The patch of profilin covered by this antibody Fv was mostly helical: a helix near the N terminus, the loop that follows it, and the C-terminal helix alongside. All structures and outcomes here were predicted by computer, and none was measured.

Profilin: MSHLQNLLLDALLGTKHVDSAALINIQEQTVCVASPGFNIMPTDVRTLVNGYAKNPLQARREGLYFKEKDYRCVRADESSLYAKNENGGVIIVKTHLYLIVATYNESMFPSVCVEATEKLGEYLRKKGN

Starting antibody: VH: QVQLVQSGAEVKKPGSSVKVSCKASGGSILFYAVHWVRQAPGQGLEYLGYILPFIDYTNYNEKFKGRVTITADKSTSTAYMELSSLRSEDTAVYYCARTGTSYSGYSIVYWGQGTMVTVSS VL: DVVMTQSPLSLPVTLGQPASISCRSSQSLVASNGDILLYWFQQRPGQSPRRLIYKVSNRDSGVPDRFSGSGSGTDFTLKISRVEAEDVGVYYCMQDFQELDTFGQGTKLEIK

Modelled complex:
């Protein structure tokens, strides 16, 4: 599992369009792996798992509050939530077991970050994860 | 250990195309960028572009846009670089290279042995 | 695009003496996490390039400790404390800060 988790992190960060990334176990509500310096606090995990992952329409109404920053929802559905502000963006993809969280900054292409994260989610769901 | 093995040397006429293969063993290319770099005889390294096989994303050096196409076959762990409308100036050794892990900053570390492409009249 | 400029382009050195190669980038290579995305490669005659140093100063596995890298922001140096015959070749710096990589022109190290 740790090899797979690190491989997924490498896939995201290796695009050069992902600033920070993490994998969260939905059932345990724990961070499995995170890129260096990407400190996701327990309150952020609860907000993502119990809030937006269960009710993506909440993000459409309220936006996303994550790591003490506000983001405006670009889109949200049962499997993914994409939100951004003037400094960057956050994409959160839900699989059977995990939330994949990725961010980008103003020097990165949002489309590459978002597509990589969503494709990684498809890969995991296809494998039963 | 990851090894990249490239297809053999080619001699081409001006105006034709060449397609160079790069097969990975001891590791996969699926989740890693594969870069292509060339070196004309006696010259420095010149960057062509890369592919992210995972999402089939490519980006190319502007100098080569319209002539270069980089692809990958995920099932065989093989990347390809095709250069069209060949000129004598395209005579070079063509290298593929794969990135490393988070430990190395996701930068080029594994190189193929190179493929000599000679474009002669 | 980031331009990488190396000096000198030709570096004749006496065996056992130190060598120093300079690389300058046209803009900062410092990423948002503080990493400096500057790399050094060695190409021996007739061989593929080999990475020596990643992120300015970290030697790859199997690289002798006589090789060291240093620098900041835009100015970088590769040093060889005592040149050996096997060090003959061309040395390249490379930036990985932008999406597309770029190399310096190369520094050809030769034994006098």
């Amino acid at each position: 599992m740790s090899h797979l988790q690190n491989l997924l992190l490498d896939a995201l960060l290796g695009t050069k369009h992902v600033d920070s990334a993490a994998l969260i176990n939905i059932q345990e509500q724990t961070v499995c792996v995170a890129s260096p310096g990407f400190n996701i606090m327990p309150t952020d995990v609860r907000t993502l798992v119990n809030g937006y992952a269960k009710n993506p329409l909440q993000a459409r109404r309220e936006g996303l509050y994550f790591k003490e920053k506000d983001y405006r929802c670009v889109r949200a559905d049962e499997s993914s939530l994409y939100a951004k502000n003037e400094n960057g963006g956050v994409i959160i993809v839900k699989t059977h077991l995990y939330l994949i969280v990725a961010t980008y900054n103003e020097s990165m292409f949002p489309s590459v970050c978002v597509e990589a994260t969503e494709k990684l989610g498809e890969y995991l769901r296809k494998k039963g994860n | 250990q990851v090894q990249l093995v490239q297809s053999g040397a080619e001699v081409k006429k001006p105006g034709s195309s060449v397609k160079v293969s790069c097969k990975a063993s001891g590791g996969s290319i699926l989740f890693y960028a594969v870069h292509w770099v060339r070196q004309a005889p006696g010259q420095g390294l010149e960057y062509l572009g890369y592919i992210l096989p995972f999402i089939d994303y490519t980006n190319y050096n502007e100098k080569f846009k319209g002539r270069v196409t980089i692809t990958a076959d995920k099932s065989t762990s093989t990347a390809y670089m095709e250069l069209s409308s060949l000129r004598s100036e395209d005579t070079a050794v063509y290298y593929c290279a794969r990135t490393g892990t988070s430990y190395s900053g996701y930068s080029i570390v594994y190189w193929g042995q190179g493929t000599m492409v000679t474009v002669s009249s | 695009d980031v331009v990488m400029t190396q000096s000198p382009l030709s570096l004749p050195v006496t065996l056992g003496q130190p060598a120093s190669i300079s690389c300058r980038s046209s803009q900062s290579l410092v990423a948002s996490n503080g990493d400096i995305l500057l790399y050094w490669f060695q190409q021996r005659p007739g061989q593929s390039p080999r990475r020596l140093i990643y992120k300015v100063s970290n030697r790859d596995s199997g690289v002798p400790d006589r090789f060291s890298g240093s620098g900041s922001g835009t100015d970088f140096t590769l040093k060889i404390s005592r040149v050996e015959a096997e060090d003959v070749g061309v040395y390249y710096c490379m930036q990985d800060f932008q999406e597309l990589d770029t190399f310096g022109q190369g520094t050809k190290l030769e034994i006098k």

Antibody residues carry H: or L: for the heavy or light chain and are numbered sequentially along each; unprefixed residues are profilin's. At the start, the heavy chain lay across both helices, while the light chain reached K16, H17 and D19. Each mutant was built from, and compared with, the best design so far, called the working design.

## Mutant 1: H:F54R and H:G105L

Together, H:F54R and H:G105L were predicted to diminish binding sharply. H:F54 in CDR-H2 had rested against A116, K119 and L120, while H:G105 in CDR-H3 had no stable contact. The mutant could not be placed reliably on profilin, so its contacts offered no explanation.

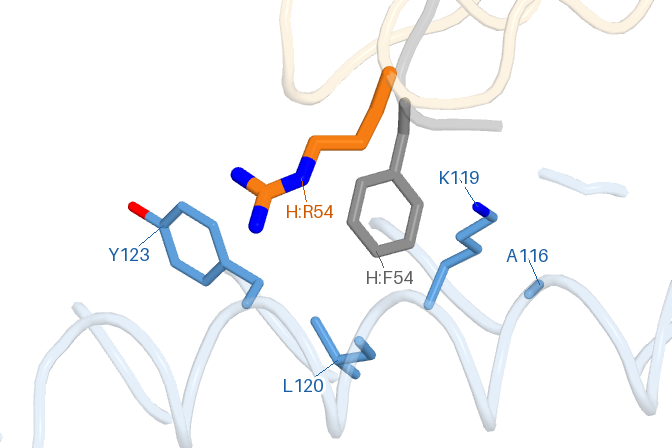
H:F54R overlaid on the earlier pose, with the old side chain gray, the new one orange, and profilin's A116, K119, L120 and Y123 blue. The close-ups each come from a single predicted structure, whose polar contacts are dashed; the text follows the consensus of the predictions, so the two can differ.

## Mutant 2: L:E99L

Predicted binding was weaker with L:E99L in CDR-L3. Glutamate had both touched H17 and hydrogen-bonded to it. Leucine stayed in contact, but its hydrocarbon side chain cannot form that bond, which may explain the loss.

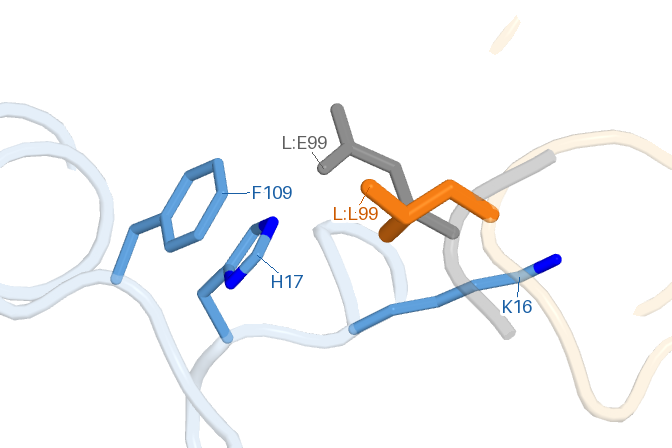
L:E99L beside profilin's K16, H17 and F109.

## Mutant 3: H:L52I and L:E99D

Pairing H:L52I with L:E99D increased predicted affinity. In CDR-H2, isoleucine met T15 just as leucine had. The shorter aspartate at L:99 kept glutamate's interactions with H17 and added contact with F109, while L:S32 gained a hydrogen bond to N105. This mutant could not separate the two substitutions, and both entered the working design.

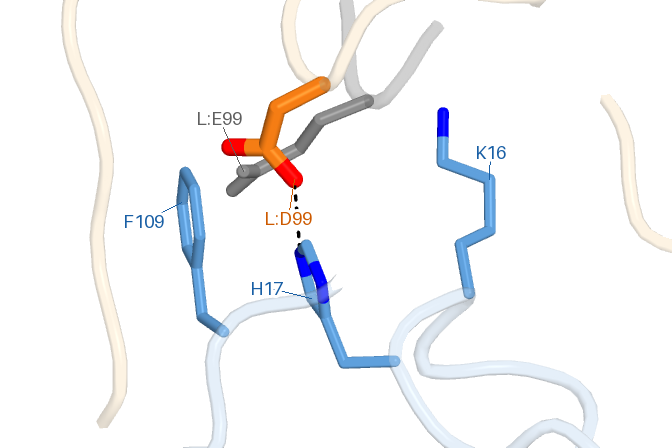
L:E99D with profilin's K16, H17 and F109.

## Mutant 4: H:S102Y

H:S102Y in CDR-H3 was predicted to boost binding and was kept. Serine had only grazed D10 in the working design. Tyrosine lay against L9 and P36, its backbone hydrogen-bonded to D10, and neighboring H:Y103 also reached L9. The ring probably helped by covering a nonpolar patch beyond serine's reach.

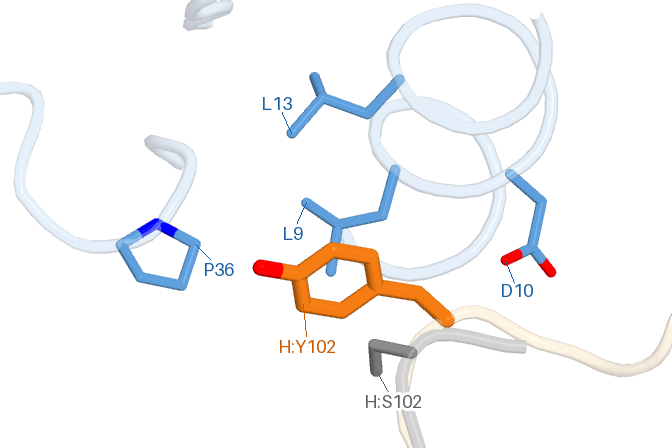
H:S102Y among profilin's L9, D10, L13 and P36.

## Mutant 5: H:T101P and L:D99E

Predicted affinity decreased steeply with H:T101P and L:D99E. Proline lost threonine's contact with D10, and its rigid backbone may have disturbed CDR-H3. Glutamate held on to H17 but gave up F109 and a backbone hydrogen bond to K16. Either substitution could have contributed.

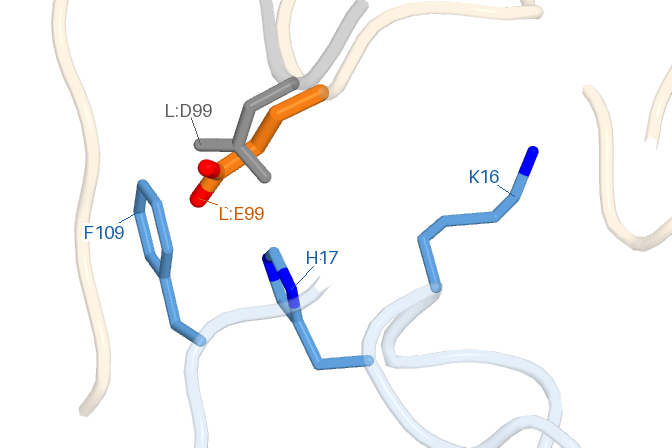
L:D99E near profilin's K16, H17 and F109.

## Mutant 6: H:F31T and H:Y50S

Combining H:F31T and H:Y50S made predicted binding much weaker. H:F31 in CDR-H1 had spanned L7, A11 and Y123, whereas threonine reached only L7. H:Y50 had merely brushed H17, and serine made no lasting contact. Removing that ring might also have loosened the antibody's own packing, but the two effects could not be separated.

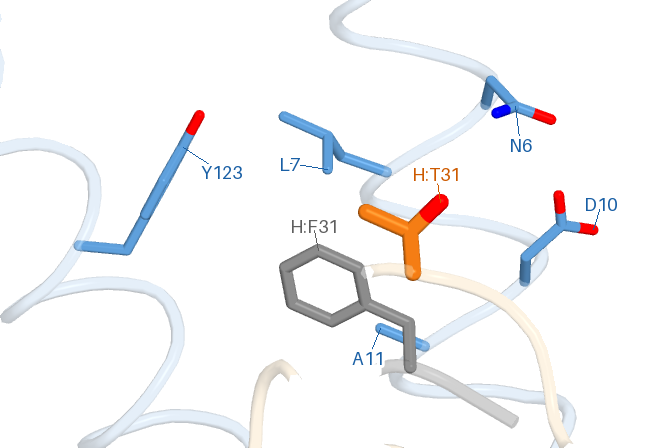
H:F31T facing profilin's L7, D10, A11 and Y123.

## Mutant 7: H:I52L and H:Y57H

With H:I52L and H:Y57H, predicted binding was stronger, and both were carried forward. The restored leucine still touched T15, and histidine sat against V112 as tyrosine had. Nearby H:I55 gained contact with V112, while the light chain lost polar interactions with K16 and D19. These contacts did not readily explain the gain or show which substitution produced it.

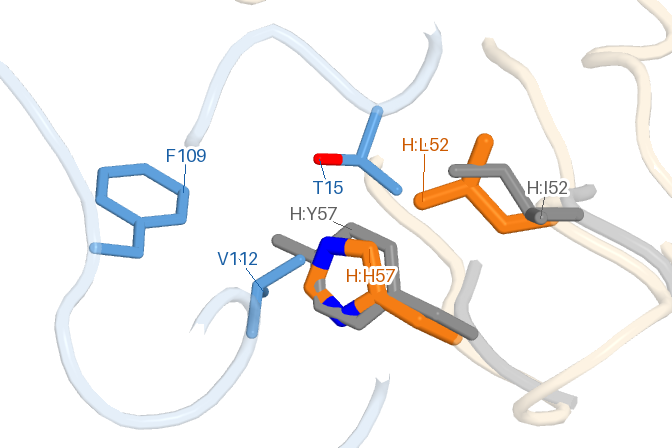
H:Y57H and H:I52L with profilin's T15, F109 and V112.

## Mutant 8: H:I55M and H:Y102V

H:I55M plus H:Y102V brought a large decrease in predicted affinity. Methionine kept isoleucine's contacts with V112, E115 and A116 but lost K119. Valine preserved the backbone hydrogen bond to D10 but no longer covered L9 and P36, and H:Y103 and H:Y106 also let go of L9. Uncovering that patch was a plausible cause, though methionine may have shared the blame.

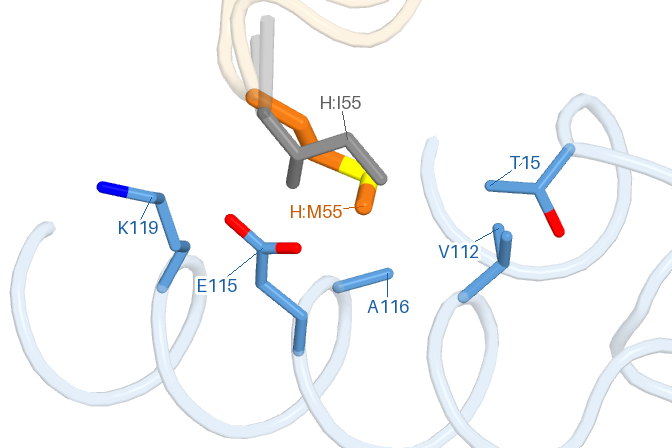
H:I55M alongside profilin's V112, E115, A116 and K119.

## Mutant 9: H:Y102F

H:Y102F left predicted binding essentially unchanged. Phenylalanine reproduced the contacts with L9 and P36 and the backbone hydrogen bond to D10, suggesting that the ring mattered more than its hydroxyl. The working design kept tyrosine.

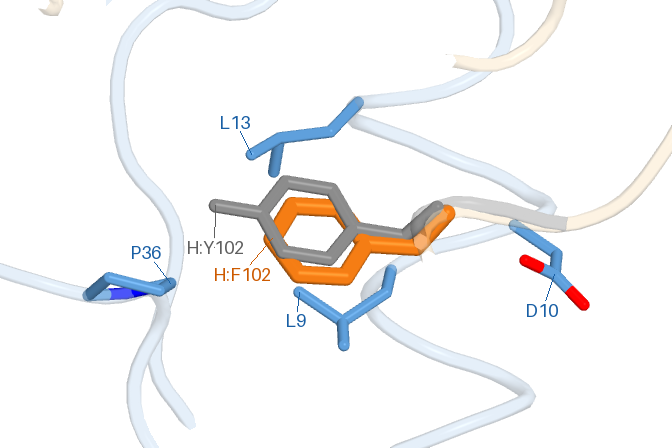
H:Y102F among profilin's L9, D10, L13 and P36.

## Mutant 10: H:F31V

Predicted affinity held steady with H:F31V, which was not adopted. Valine retained A11 but lost phenylalanine's contacts with L7 and Y123. Those may have been dispensable, or offset by gains elsewhere, including a hydrogen bond from H:Y103 to Q5.

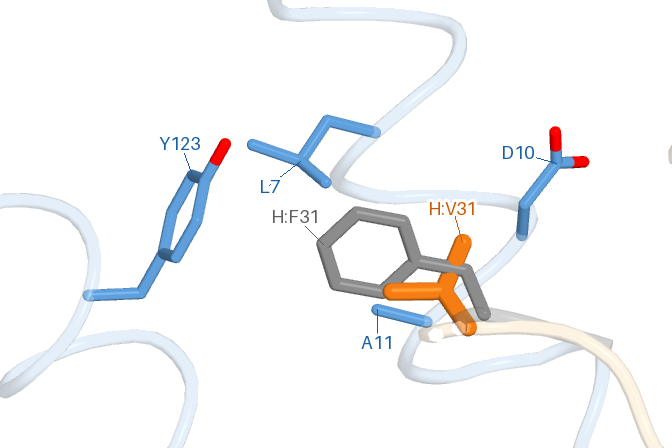
H:F31V facing profilin's L7, D10, A11 and Y123.

## Mutant 11: L:D99K

The charge reversal L:D99K was predicted to diminish binding. Lysine still touched F109 but lost the hydrogen bond to H17, and the backbone of L:D96 lost its bond to K16. Unlike aspartate, a charged lysine side chain cannot accept a hydrogen bond, which probably made it a poorer partner for H17.

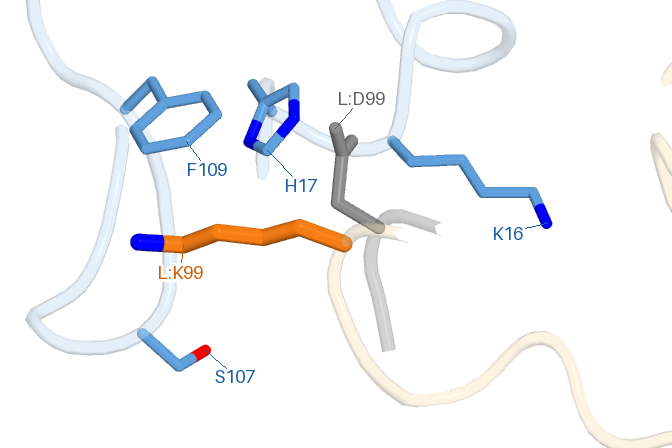
L:D99K beside profilin's K16, H17, S107 and F109.

## Mutant 12: H:F31M

H:F31M made no appreciable difference to predicted binding. Flexible, nonpolar methionine covered L7, A11 and Y123 just as phenylalanine had, another sign that this position did not need a ring. Phenylalanine stayed in the working design.

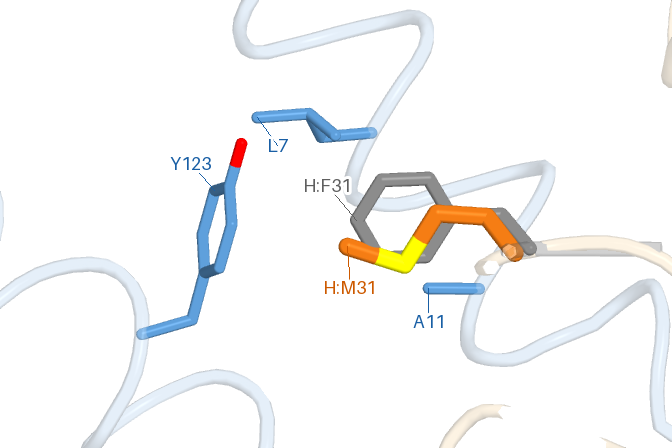
H:F31M with profilin's L7, A11 and Y123.

## Mutant 13: H:F54R

On its own, H:F54R decreased predicted affinity. Phenylalanine had lain against K119, L120 and Y123. Arginine kept only K119, adding a hydrogen bond to its backbone that apparently did not repay the lost nonpolar contact. The drop was smaller than in mutant 1, hinting that H:G105L had added harm there, although the working design had changed since.

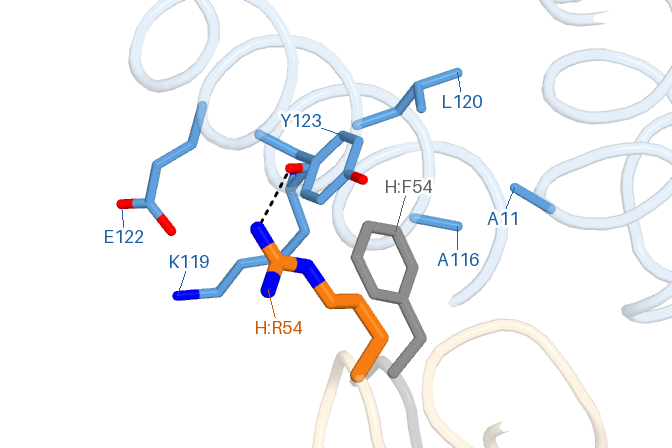
H:F54R near profilin's A116, K119, L120 and Y123.

## Mutant 14: L:D99E

Predicted binding was weaker with L:D99E alone. Glutamate kept the charge and the hydrogen bond to H17, but leaned on H17 instead of F109, and L:S32 lost its bond to N105. The shorter acid seemed to fit better, supporting a role for aspartate in mutant 3.

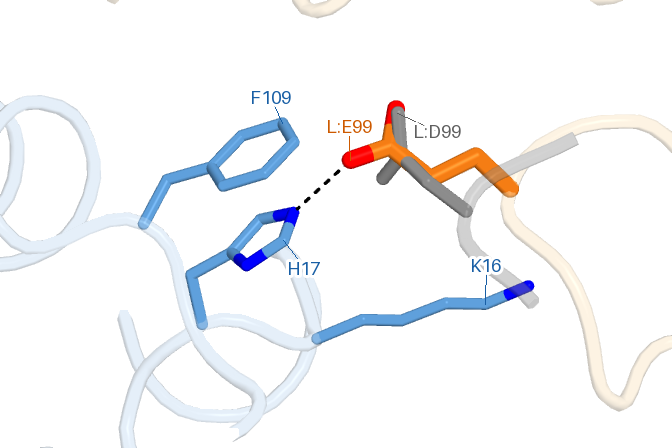
L:D99E beside profilin's K16, H17 and F109.

## Mutant 15: L:D99S

L:D99S was predicted to diminish binding. Where aspartate had bonded to H17 and rested on F109, serine only skimmed both, and the backbone bond from L:D96 to K16 disappeared. Being small and polar was apparently not enough.

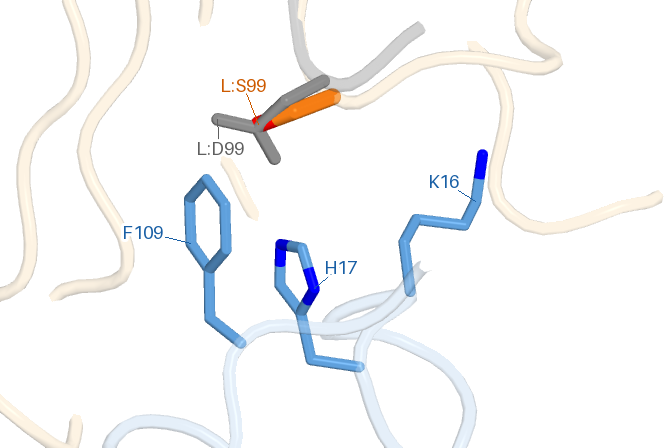
L:D99S with profilin's K16, H17 and F109.

## Mutant 16: H:Y103N

With H:Y103N, predicted affinity stayed about level, and the substitution was not kept. Tyrosine had touched M1 and L9, while asparagine found no consistent partner. These contacts near profilin's N terminus seemed to contribute little.

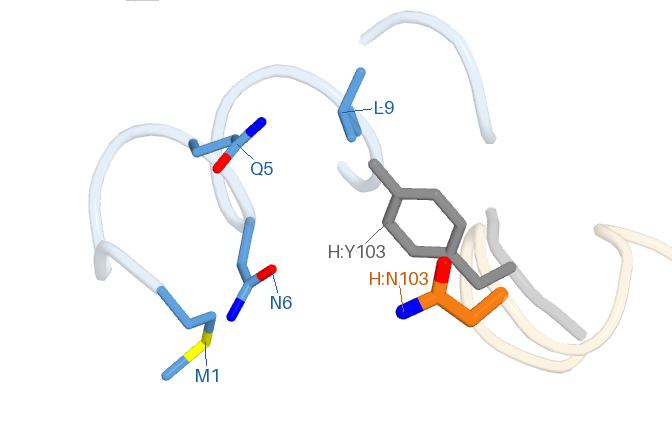
H:Y103N near profilin's M1, Q5, N6 and L9.

## Mutant 17: L:I36T and L:D96G

L:I36T and L:D96G together left predicted binding much the same, and neither was adopted. Position L:36 in CDR-L1 made no stable contact before or after. Glycine at L:96 kept the backbone hydrogen bond to K16 but lost the salt bridge. L:D101 formed one with K16 instead, perhaps compensating.

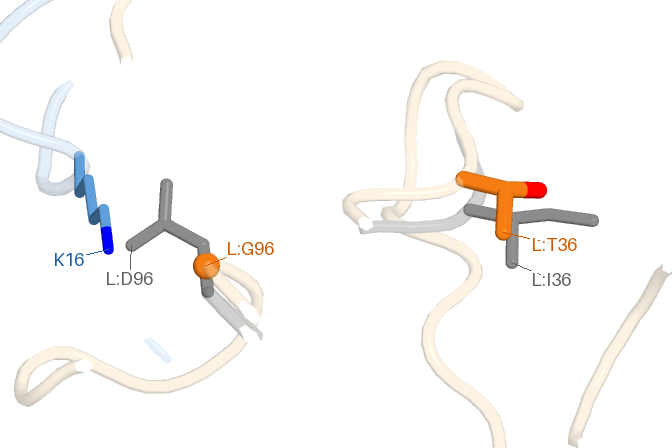
L:D96G and L:I36T with profilin's K16.

## What profilin wants from a binder

The best design was mutant 7, with far stronger predicted binding than the start. It carried H:Y57H, H:S102Y and L:E99D, with H:52 back at its original leucine.

Final antibody: VH: QVQLVQSGAEVKKPGSSVKVSCKASGGSILFYAVHWVRQAPGQGLEYLGYILPFIDHTNYNEKFKGRVTITADKSTSTAYMELSSLRSEDTAVYYCARTGTYYSGYSIVYWGQGTMVTVSS VL: DVVMTQSPLSLPVTLGQPASISCRSSQSLVASNGDILLYWFQQRPGQSPRRLIYKVSNRDSGVPDRFSGSGSGTDFTLKISRVEAEDVGVYYCMQDFQDLDTFGQGTKLEIK

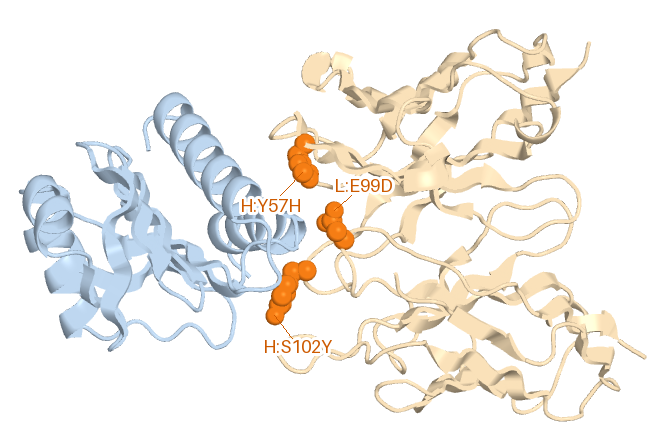
The final complex, with profilin pale blue, the antibody pale orange, and the side chains changed by H:Y57H, H:S102Y and L:E99D as orange spheres.

The predictions favored an aromatic ring at H:102 to cover L9 and P36, with tyrosine and phenylalanine serving about equally. At L:99 they favored aspartate, which bonded to H17 while touching F109. Along the C-terminal helix, they preferred nonpolar phenylalanine to arginine at H:54. The best design also placed H:L52 on T15 and both H:I55 and H:H57 on V112, though none of these positions was tested alone.

There was more freedom at H:31, where nonpolar valine and methionine were tolerated, and at H:103 and L:96, the latter perhaps because another acid could reach K16. The predictions argued against leucine, lysine, serine or glutamate at L:99, and against serine at H:102. H:G105L, H:T101P, H:F31T, H:Y50S, H:I55M and H:Y102V all appeared in pairs with much weaker predicted binding and deserve caution, although their individual costs remained unknown.